The target was demethylmenaquinone methyltransferase from Acidobacteriota.

Target sequence: MTDQATAYAGPIPAQYDDKLRPMFFEPYARDIVSRMPSTATRVLEVAAGTGIVSRALLRALPPTASLMVTDLQPGMLDVAAAAIGNDPRVEIRQADALSLPFGDAQFVVVCQFGVMLFSDKIAGLREIRRVLTPGGAFLMNTWGSLEDNPVAGSAHEEMARAFPDAPPQFLSIPFGLHDAGVITGFLHHAGFSYVQSAVVECTAESRSAHAAAMGVLCGTPLFTQLQQRGVDDPRRLVDVVAARLAREGGFAPMRLPMKALVFTAQ

Starting nanobody sequence, numbered sequentially: EVQLQASGGGLVQAGGSLRLSCAASRSIESFILSGWYRQAPGKQRELVASISRRDSKYYPDSVKGRFAISRDNAENTVYLQMNSLKPEDTAVYYCNTISGDYRRFWGQGTQVTVSS

Computed backbone of the complex, before any changes:
């Protein structure tokens, strides 16, 4: 995705890393890294964001391995670079998944919650297939639906209530690609012949319902969509979402279910 | 809404051929993927062919080389040519499309029966 509807820019990366990383992304980072082949020595991360999987990979990879960390958004990579620090195994590079700046047959590839944001899913997956080492693995995950993920689902519904004539639609994007058959079809058309999938259920835990709401409204491009609707200060809307999340999953901590699909492809 | 009408099933001898058609109620150029699934009694529904908007094609090993998927954008129709049919190809065949918002739509089934 290359338009403003999916851009993680401005103040968004800091809120994403502070609020969404522990609640949404760390449990799935642990899961996806646990699936890495023990023989992986040259790893490419696509759509690395603020480096959540990158850090988990570095804890698991041997000293002789290399990790190429990429994302389309320079602001996300700034946070990732700061969080990773100076690790000699790591190179960080801005890259578009639809046109990866690497030669053929180089990597084992990981992409956590990124494919839903590609503007052309099959084209991006073909680039991943191209750079994949022969016999190597591609690991990816995607969110389940908004119904499966009530932190995001409740936020989405509250935004529709607040803006009935022009409901913000950002959350429909990351939570809109959740059919395993559809995703397997994309992988097949990208040249992957071996595809395995699993449903992974986790608990979305935030230190508070307010932190969870702040993360969703201000740590995603939904923040930009609110500004476009004349909302310069989102605190009122954050409070509305937080109150709902507190009723559903508790005030502090807030706990609600979440669901994702994980794929191993070759 | 997308409505799909599958047709072309029937009874055929082993080694024979059939051509299935799936007519769509709107332009098939808007679909990311279109395909055919089959379901034999007591078995799960399985994919047998898919075609992308850019004309890439996929077949599982069980039908590769025997089945061919194609489309006609002017007629809003997706076809499945089935050659060298075997008794194990006997099933109800369903067409399927995936829209730009990743919603899946199914046609009614058409019975294919391959006698030995």
């Amino acid at each position: 995705m290359t338009d403003q509807a999916t851009a993680y820019a401005g103040p968004i990366p800091a809120q994403y890393d502070d609020k969404l990383r522990p609640m949404f992304f760390e449990p799935y980072a642990r899961d996806i890294v646990s699936r890495m082949p023990s023989t992986a020595t040259r790893v490419l991360e696509v759509a690395a964001g603020t480096g959540i999987v990158s850090r988990a990979l570095l804890r698991a990879l041997p000293p002789t391995a290399s990790l190429m960390v990429t994302d389309l958004q320079p602001g996300m990579l700034d946070v990732a670079a700061a969080a990773i620090g100076n690790d000699p195994r790591v190179e960080i590079r801005q890259a578009d998944a639809l046109s990866l700046p690497f030669g053929d047959a180089q990597f084992v590839v990981v992409c956590q919650f990124g494919v839903m944001l590609f503007s052309d899913k099959i084209a991006g997956l073909r680039e991943i297939r191209r750079v994949l080492t022969p016999g190597g693995a591609f690991l990816m995950n995607t969110w389940g639906s908004l119904e499966d993920n009530p932190v995001a689902g409740s936020a989405h519904e509250e935004m529709a209530r607040a803006f009935p004539d022009a409901p913000p639609q950002f959350l429909s994007i990351p939570f809109g690609l959740h059919d395993a058959g559809v995703i397997t079809g994309f992988l097949h058309h990208a040249g992957f012949s071996y595809v395995q999938s699993a449903v992974v259920e986790c608990t979305a835990e935030s230190r508070s319902a307010h932190a969870a709401a702040m993360g969703v409204l201000c740590g995603t491009p939904l923040f930009t969509q609110l500004q476009q609707r004349g909302v310069d200060d989102p605190r009122r809307l954050v409070d509305v979402v937080a109150a709902r999340l507190a009723r559903e999953g508790g005030f502090a901590p807030m706990r609600l279910p979440m669901k994702a699909l994980v794929f191993t492809a070759q | 809404e997308v409505q799909l009408q599958a047709s072309g099933g029937g009874l055929v001898q082993a080694g024979g051929s059939l051509r299935l058609s799936c007519a769509a109620s709107r332009s098939i150029e808007s679909f990311i993927l279109s395909g055919w699934y089959r379901q034999a009694p007591g078995k799960q529904r399985e994919l047998v062919a898919s075609i992308s908007r850019r004309d890439s094609k996929y077949y599982p090993d069980s039908v590769k080389g025997r089945f061919a998927i194609s489309r006609d954008n002017a007629e809003n129709t997706v076809y499945l040519q089935m050659n060298s049919l075997k008794p194990e190809d006997t099933a109800v065949y369903y067409c399927n499309t995936i829209s730009g918002d990743y919603r899946r739509f199914w046609g009614q089934g058409t019975q294919v029966t391959v006698s030995s």

All structures and effects on binding were computed rather than measured.

The first design, I98F in the binder's CDR3, greatly underperformed the starting baseline in silico. I98 had rested against target V182, whereas the variant could not be placed reliably. An aromatic ring may have been too bulky beside this target helix.

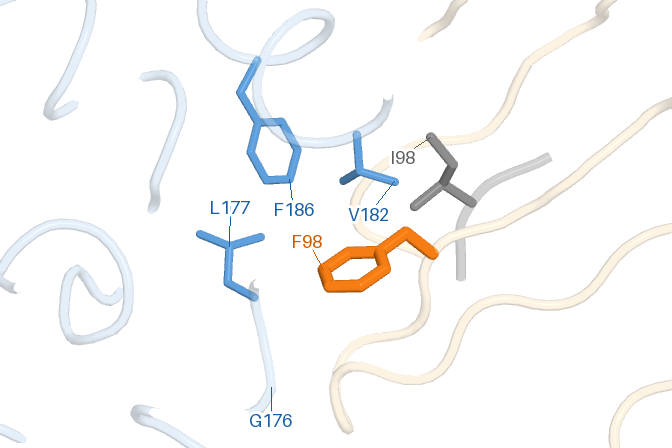
I98F near target L177, V182 and F186, with the old side chain gray, the new one orange and target residues blue. Only one of the repeated predictions is pictured each time, with dashes for its possible hydrogen bonds; the text follows the consensus of the predictions, so the two can differ.

With R104Y, also in CDR3, predicted affinity fell sharply. R104 had formed a salt bridge with target D179 and touched V182, and no dependable binding mode emerged after the edit. Tyrosine lacked the charge for that bridge, and its ring may have fitted poorly.

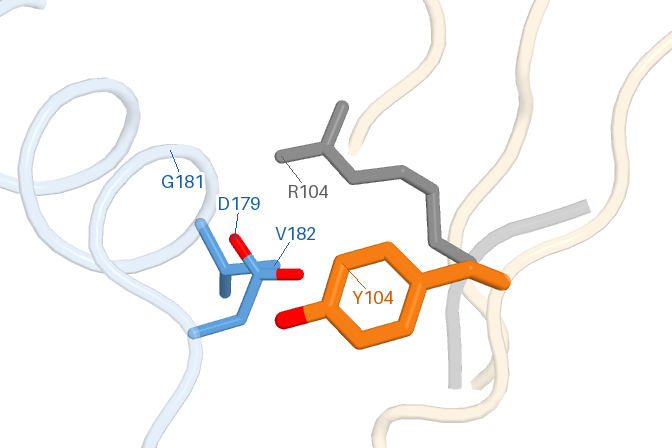
R104Y laid onto the baseline pose, near target D179, G181 and V182.

S50Y in CDR2 was predicted to be very harmful. The serine had hydrogen-bonded to target H189, and the edited complex was uncertain. There was probably too little room for tyrosine, whose hydroxyl sits much farther from the backbone.

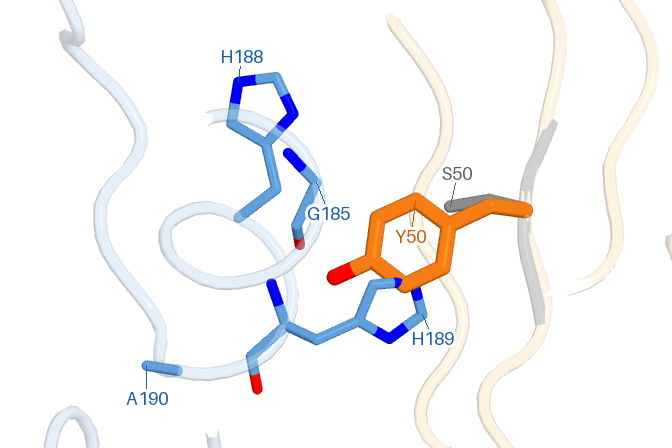
S50Y laid onto the baseline pose, near target G185, H188 and H189.

A design combining S52Y, Y102E and R104V underperformed badly in silico. S52 in CDR2 had only grazed the target, but Y102 in CDR3 had hydrogen-bonded to target K121 and lain against L177 and F186, while R104 had paired with target D179. No convincing complex remained, and the edits' effects could not be separated.

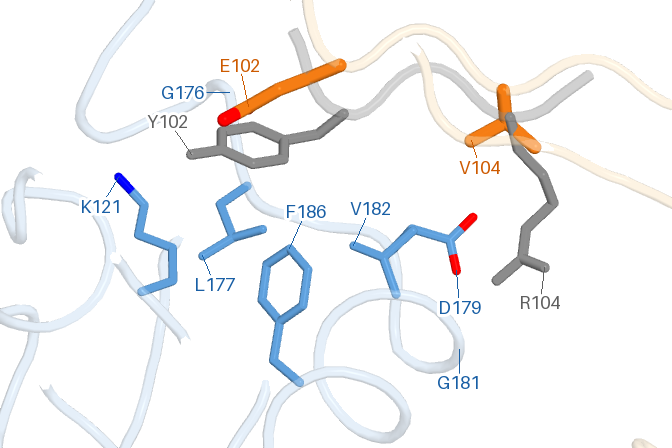
Y102E and R104V laid onto the baseline pose, near target K121, L177, D179 and F186.

Y58Q in CDR2 lowered predicted affinity steeply. The ring had leaned on target H188 and H189, and without it the binder's placement was unreliable. Flexible glutamine was probably a poor substitute for a flat surface against these histidines.

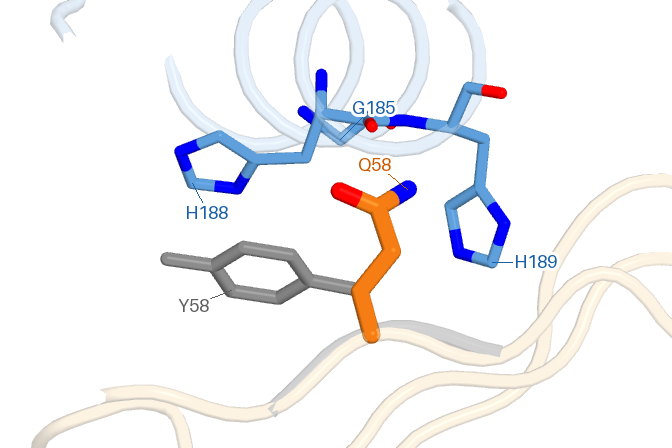
Y58Q laid onto the baseline pose, near target H188 and H189.

Together, S56D, K57T, Y102N and R104E underperformed the baseline in silico. CDR2 position 56 traded hydrogen bonds to target R126 and H189 for a salt bridge with R126, while position 57 stayed peripheral. N102 bonded to the target backbone at M116 and I173 but lost F186. E104 lay near the like-charged target D179, which now paired with framework R45. The gains apparently did not cover the losses.

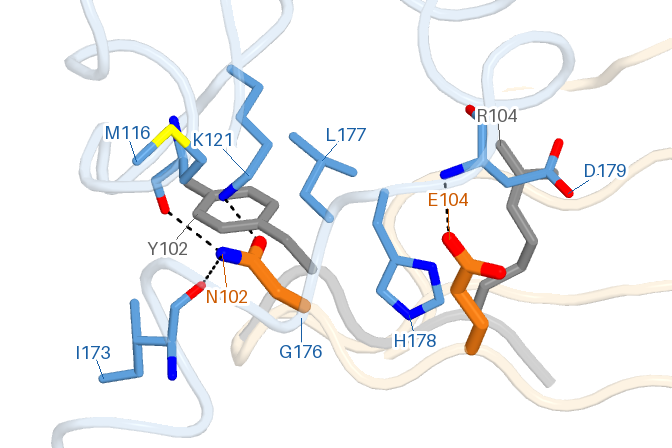
Y102N and R104E near target M116, I173 and D179, with the old binder laid onto the new pose.

The combination of L33S, S56H and Y102R was predicted to be severely harmful. L33 in CDR1 had covered target G185, F186 and H189, and S56 and Y102 had both supplied hydrogen bonds. The variant had no trustworthy pose. Serine may have stripped away needed nonpolar surface, and arginine may have been repelled by target K121, but no single edit could be blamed.

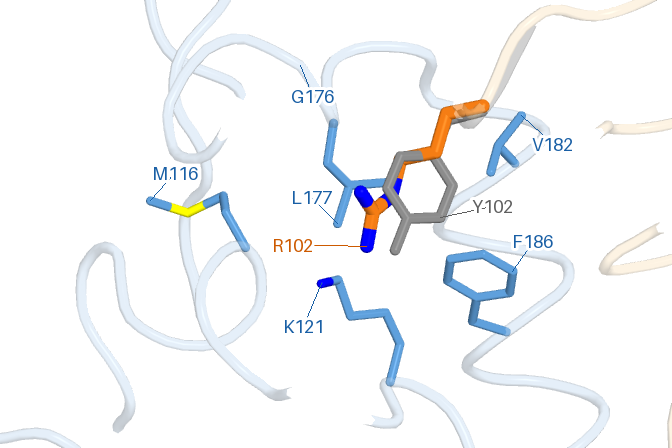
Y102R laid onto the baseline pose, near target K121, L177 and F186.

I32V in CDR1 was predicted to be helpful and became the baseline. Both side chains contacted target F186, so the contacts did not explain why the shorter valine did better.

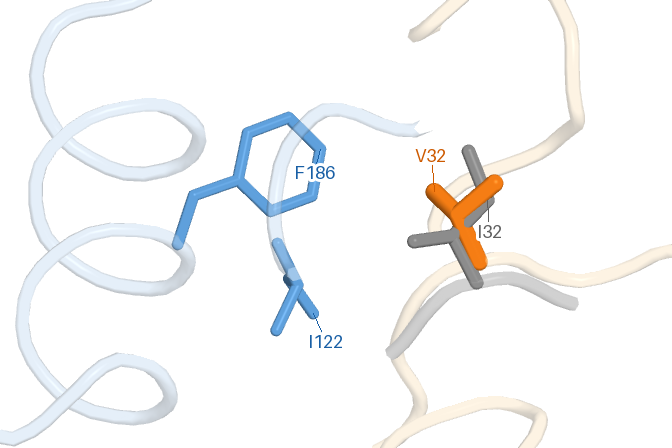
I32V near target I122 and F186.

When Y102N was made alone on the V32 baseline, predicted affinity fell. Asparagine kept a hydrogen bond to target K121 and added others to the backbone of M116 and I173, but gave up the ring's packing against K121 and F186. The binder shifted, and its L33 left target G185. In this setting, the new polar contacts seemed not to repay the lost packing.

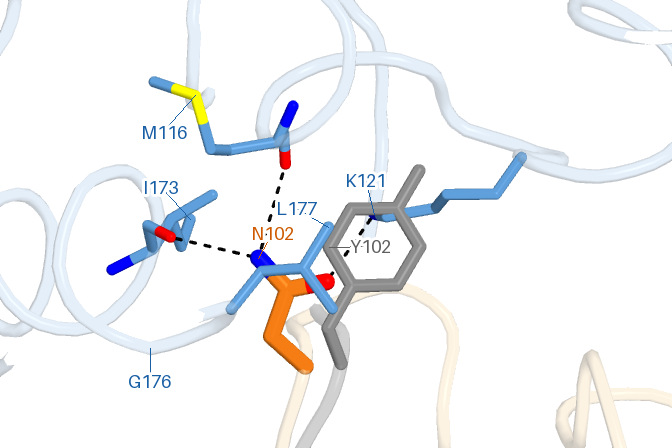
Y102N near target M116, K121 and I173, with the old binder laid onto the new pose.

A design joining S56D, Y102N and R104E outperformed the V32 baseline in silico, and all three edits were carried forward. In a shifted pose, D56 formed a salt bridge with target R126, and N102 again reached the target backbone. E104 hydrogen-bonded to the backbone of target H178 and D179 despite the nearby negative charge. From the framework, R45 took over the salt bridge to target D179, and Y37 engaged target G181 and V182. Since Y102N had hurt alone, the edits probably depended on one another. Context also mattered, because the same trio had underperformed alongside I32 and T57.

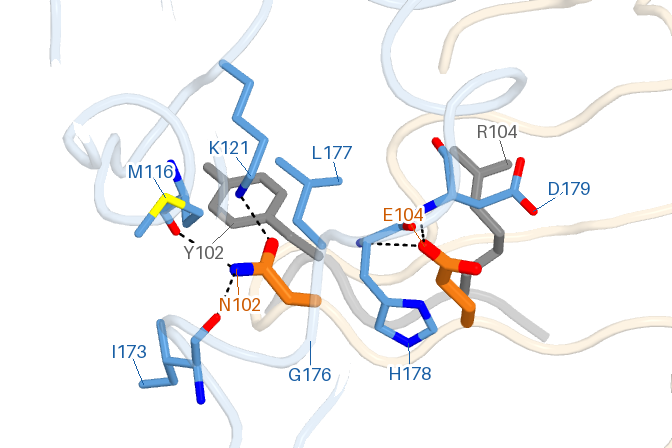
Y102N and R104E near target M116, I173, H178 and D179, with the old binder laid onto the new pose.

V32Q, K57T and G100S together left predicted affinity about unchanged and were not retained. Q32 stayed against target F186 and added a hydrogen bond to K121, while CDR3 position 100 lost its backbone bond to that lysine. T57 remained marginal, and binder Y58 lost a hydrogen bond to target H188. Gains and losses may have cancelled.

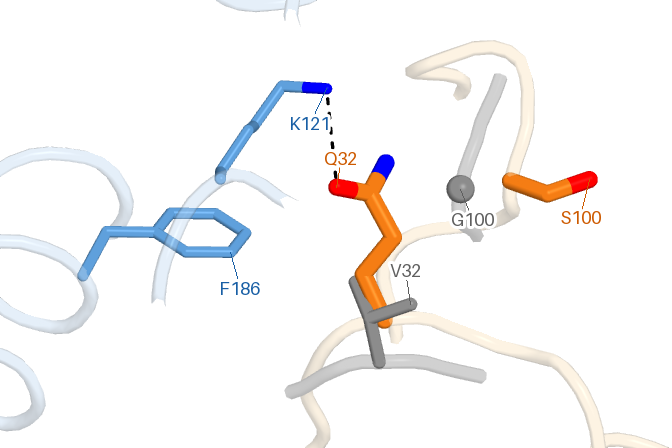
V32Q and G100S near target K121 and F186.

With V32Q, R53S, G100S and D101L, predicted affinity rose, making this design the baseline. The Q32 amide bonded to the backbone of target S119 and K121 while the side chain still touched F186, and S100 kept the backbone bond to target K121. In CDR3, D101 had scarcely reached the target, whereas L101 settled against target I173. Position 53 made no lasting contact in either form, and E104 lost its bonds to the target backbone. The new nonpolar contact and the glutamine's bonds plausibly contributed, though neither was isolated.

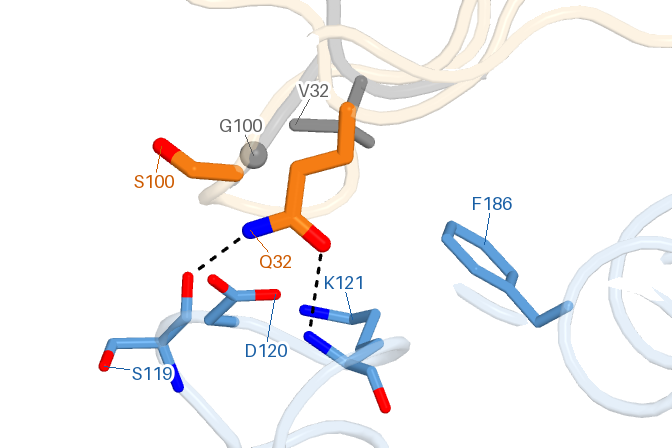
V32Q and G100S near target S119, K121 and F186.

The design carrying L33D, D56Y and E104P underperformed by a wide margin in silico. D33 put a carboxylate against the nonpolar target I122 and F186 and close to the acidic D120. Y56 lay against target R126 without the salt bridge, and P104 only brushed target G176. Binder Q32 also lost its hydrogen bonds and packing. Burying a charge and removing an ion pair were both likely costs.

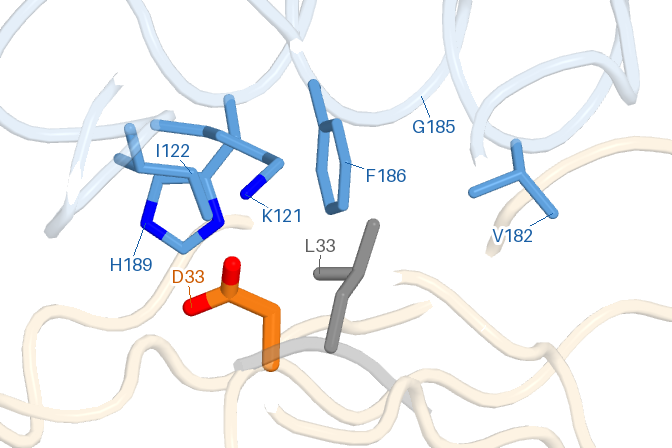
L33D near target I122, F186 and H189.

K57T alone was predicted to be harmless but no improvement, so the baseline kept lysine. Either residue only skimmed target H189, and the loss of the hydrogen bond from binder Y58 to target H188 appeared to matter little.

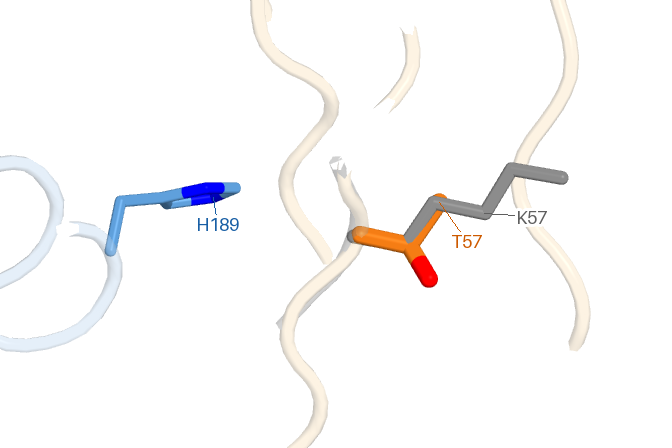
K57T near target H189.

S52D in CDR2 raised predicted affinity and joined the baseline. Serine had hardly reached target I122 and H189. Aspartate formed a salt bridge with target R126 and both hydrogen-bonded to and rested against H189, while binder D56 gained a backbone bond to the same histidine. A second short acid probably suited this basic patch well enough to outweigh some lost packing by binder L33 and Y37.

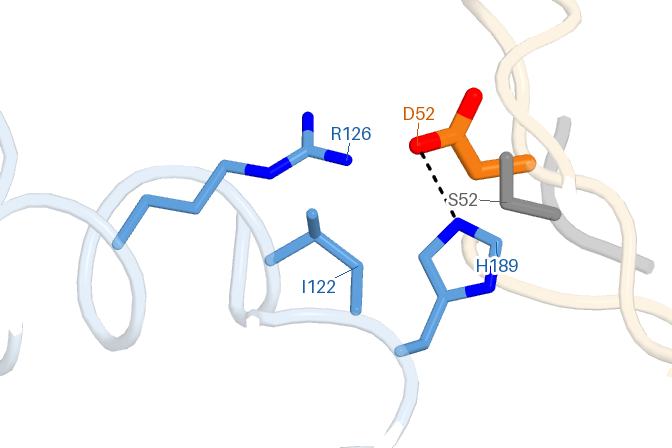
S52D near target I122, R126 and H189.

D56E underperformed that baseline in silico. Glutamate preserved the salt bridge with target R126, but the backbone hydrogen bond to H189 disappeared. With the charge unchanged, the extra methylene may have upset the spacing needed to make both contacts.

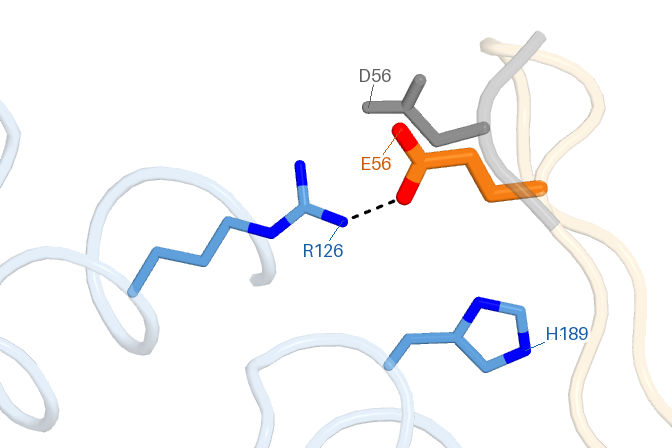
D56E near target R126 and H189.

The best design was therefore the one that added S52D. It differed from the start by I32Q, S52D, R53S, S56D, G100S, D101L, Y102N and R104E, far outperformed it in silico, and had a confidently predicted interface.

Final nanobody sequence: EVQLQASGGGLVQAGGSLRLSCAASRSIESFQLSGWYRQAPGKQRELVASIDSRDDKYYPDSVKGRFAISRDNAENTVYLQMNSLKPEDTAVYYCNTISSLNREFWGQGTQVTVSS

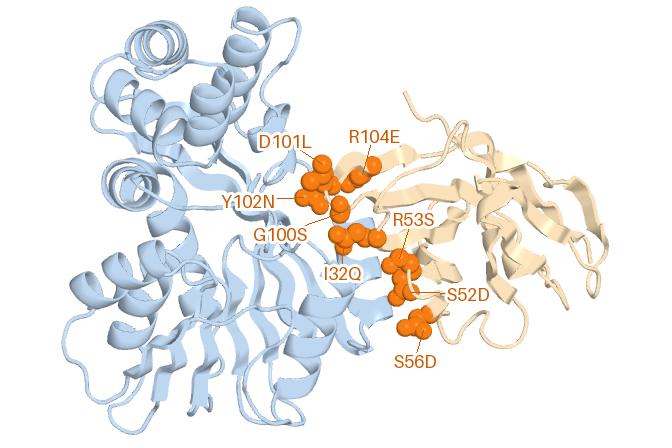
The final complex, with the target pale blue, the binder pale orange and side chains that differ from the start as orange spheres.

Overall, the predictions favored a binder that covered the target helix bearing V182, F186, H188 and H189 with aliphatic side chains at binder positions 33 and 98, an aromatic ring at 58 and a small hydrogen-bonding serine at 50. Beside that core, they favored aspartates at 52 and 56 facing target R126. Amides at binder positions 32 and 102 reached the target backbone, and leucine at 101 met target I173, but these were favored only within combinations. The same held for E104, which was accepted when framework R45 paired with target D179. Position 57 tolerated either lysine or threonine. The predictions argued against aromatic rings at 50, 98 and 104, glutamine at 58, a longer acid at 56 and, on the evidence of combined edits only, polar or charged residues at 33.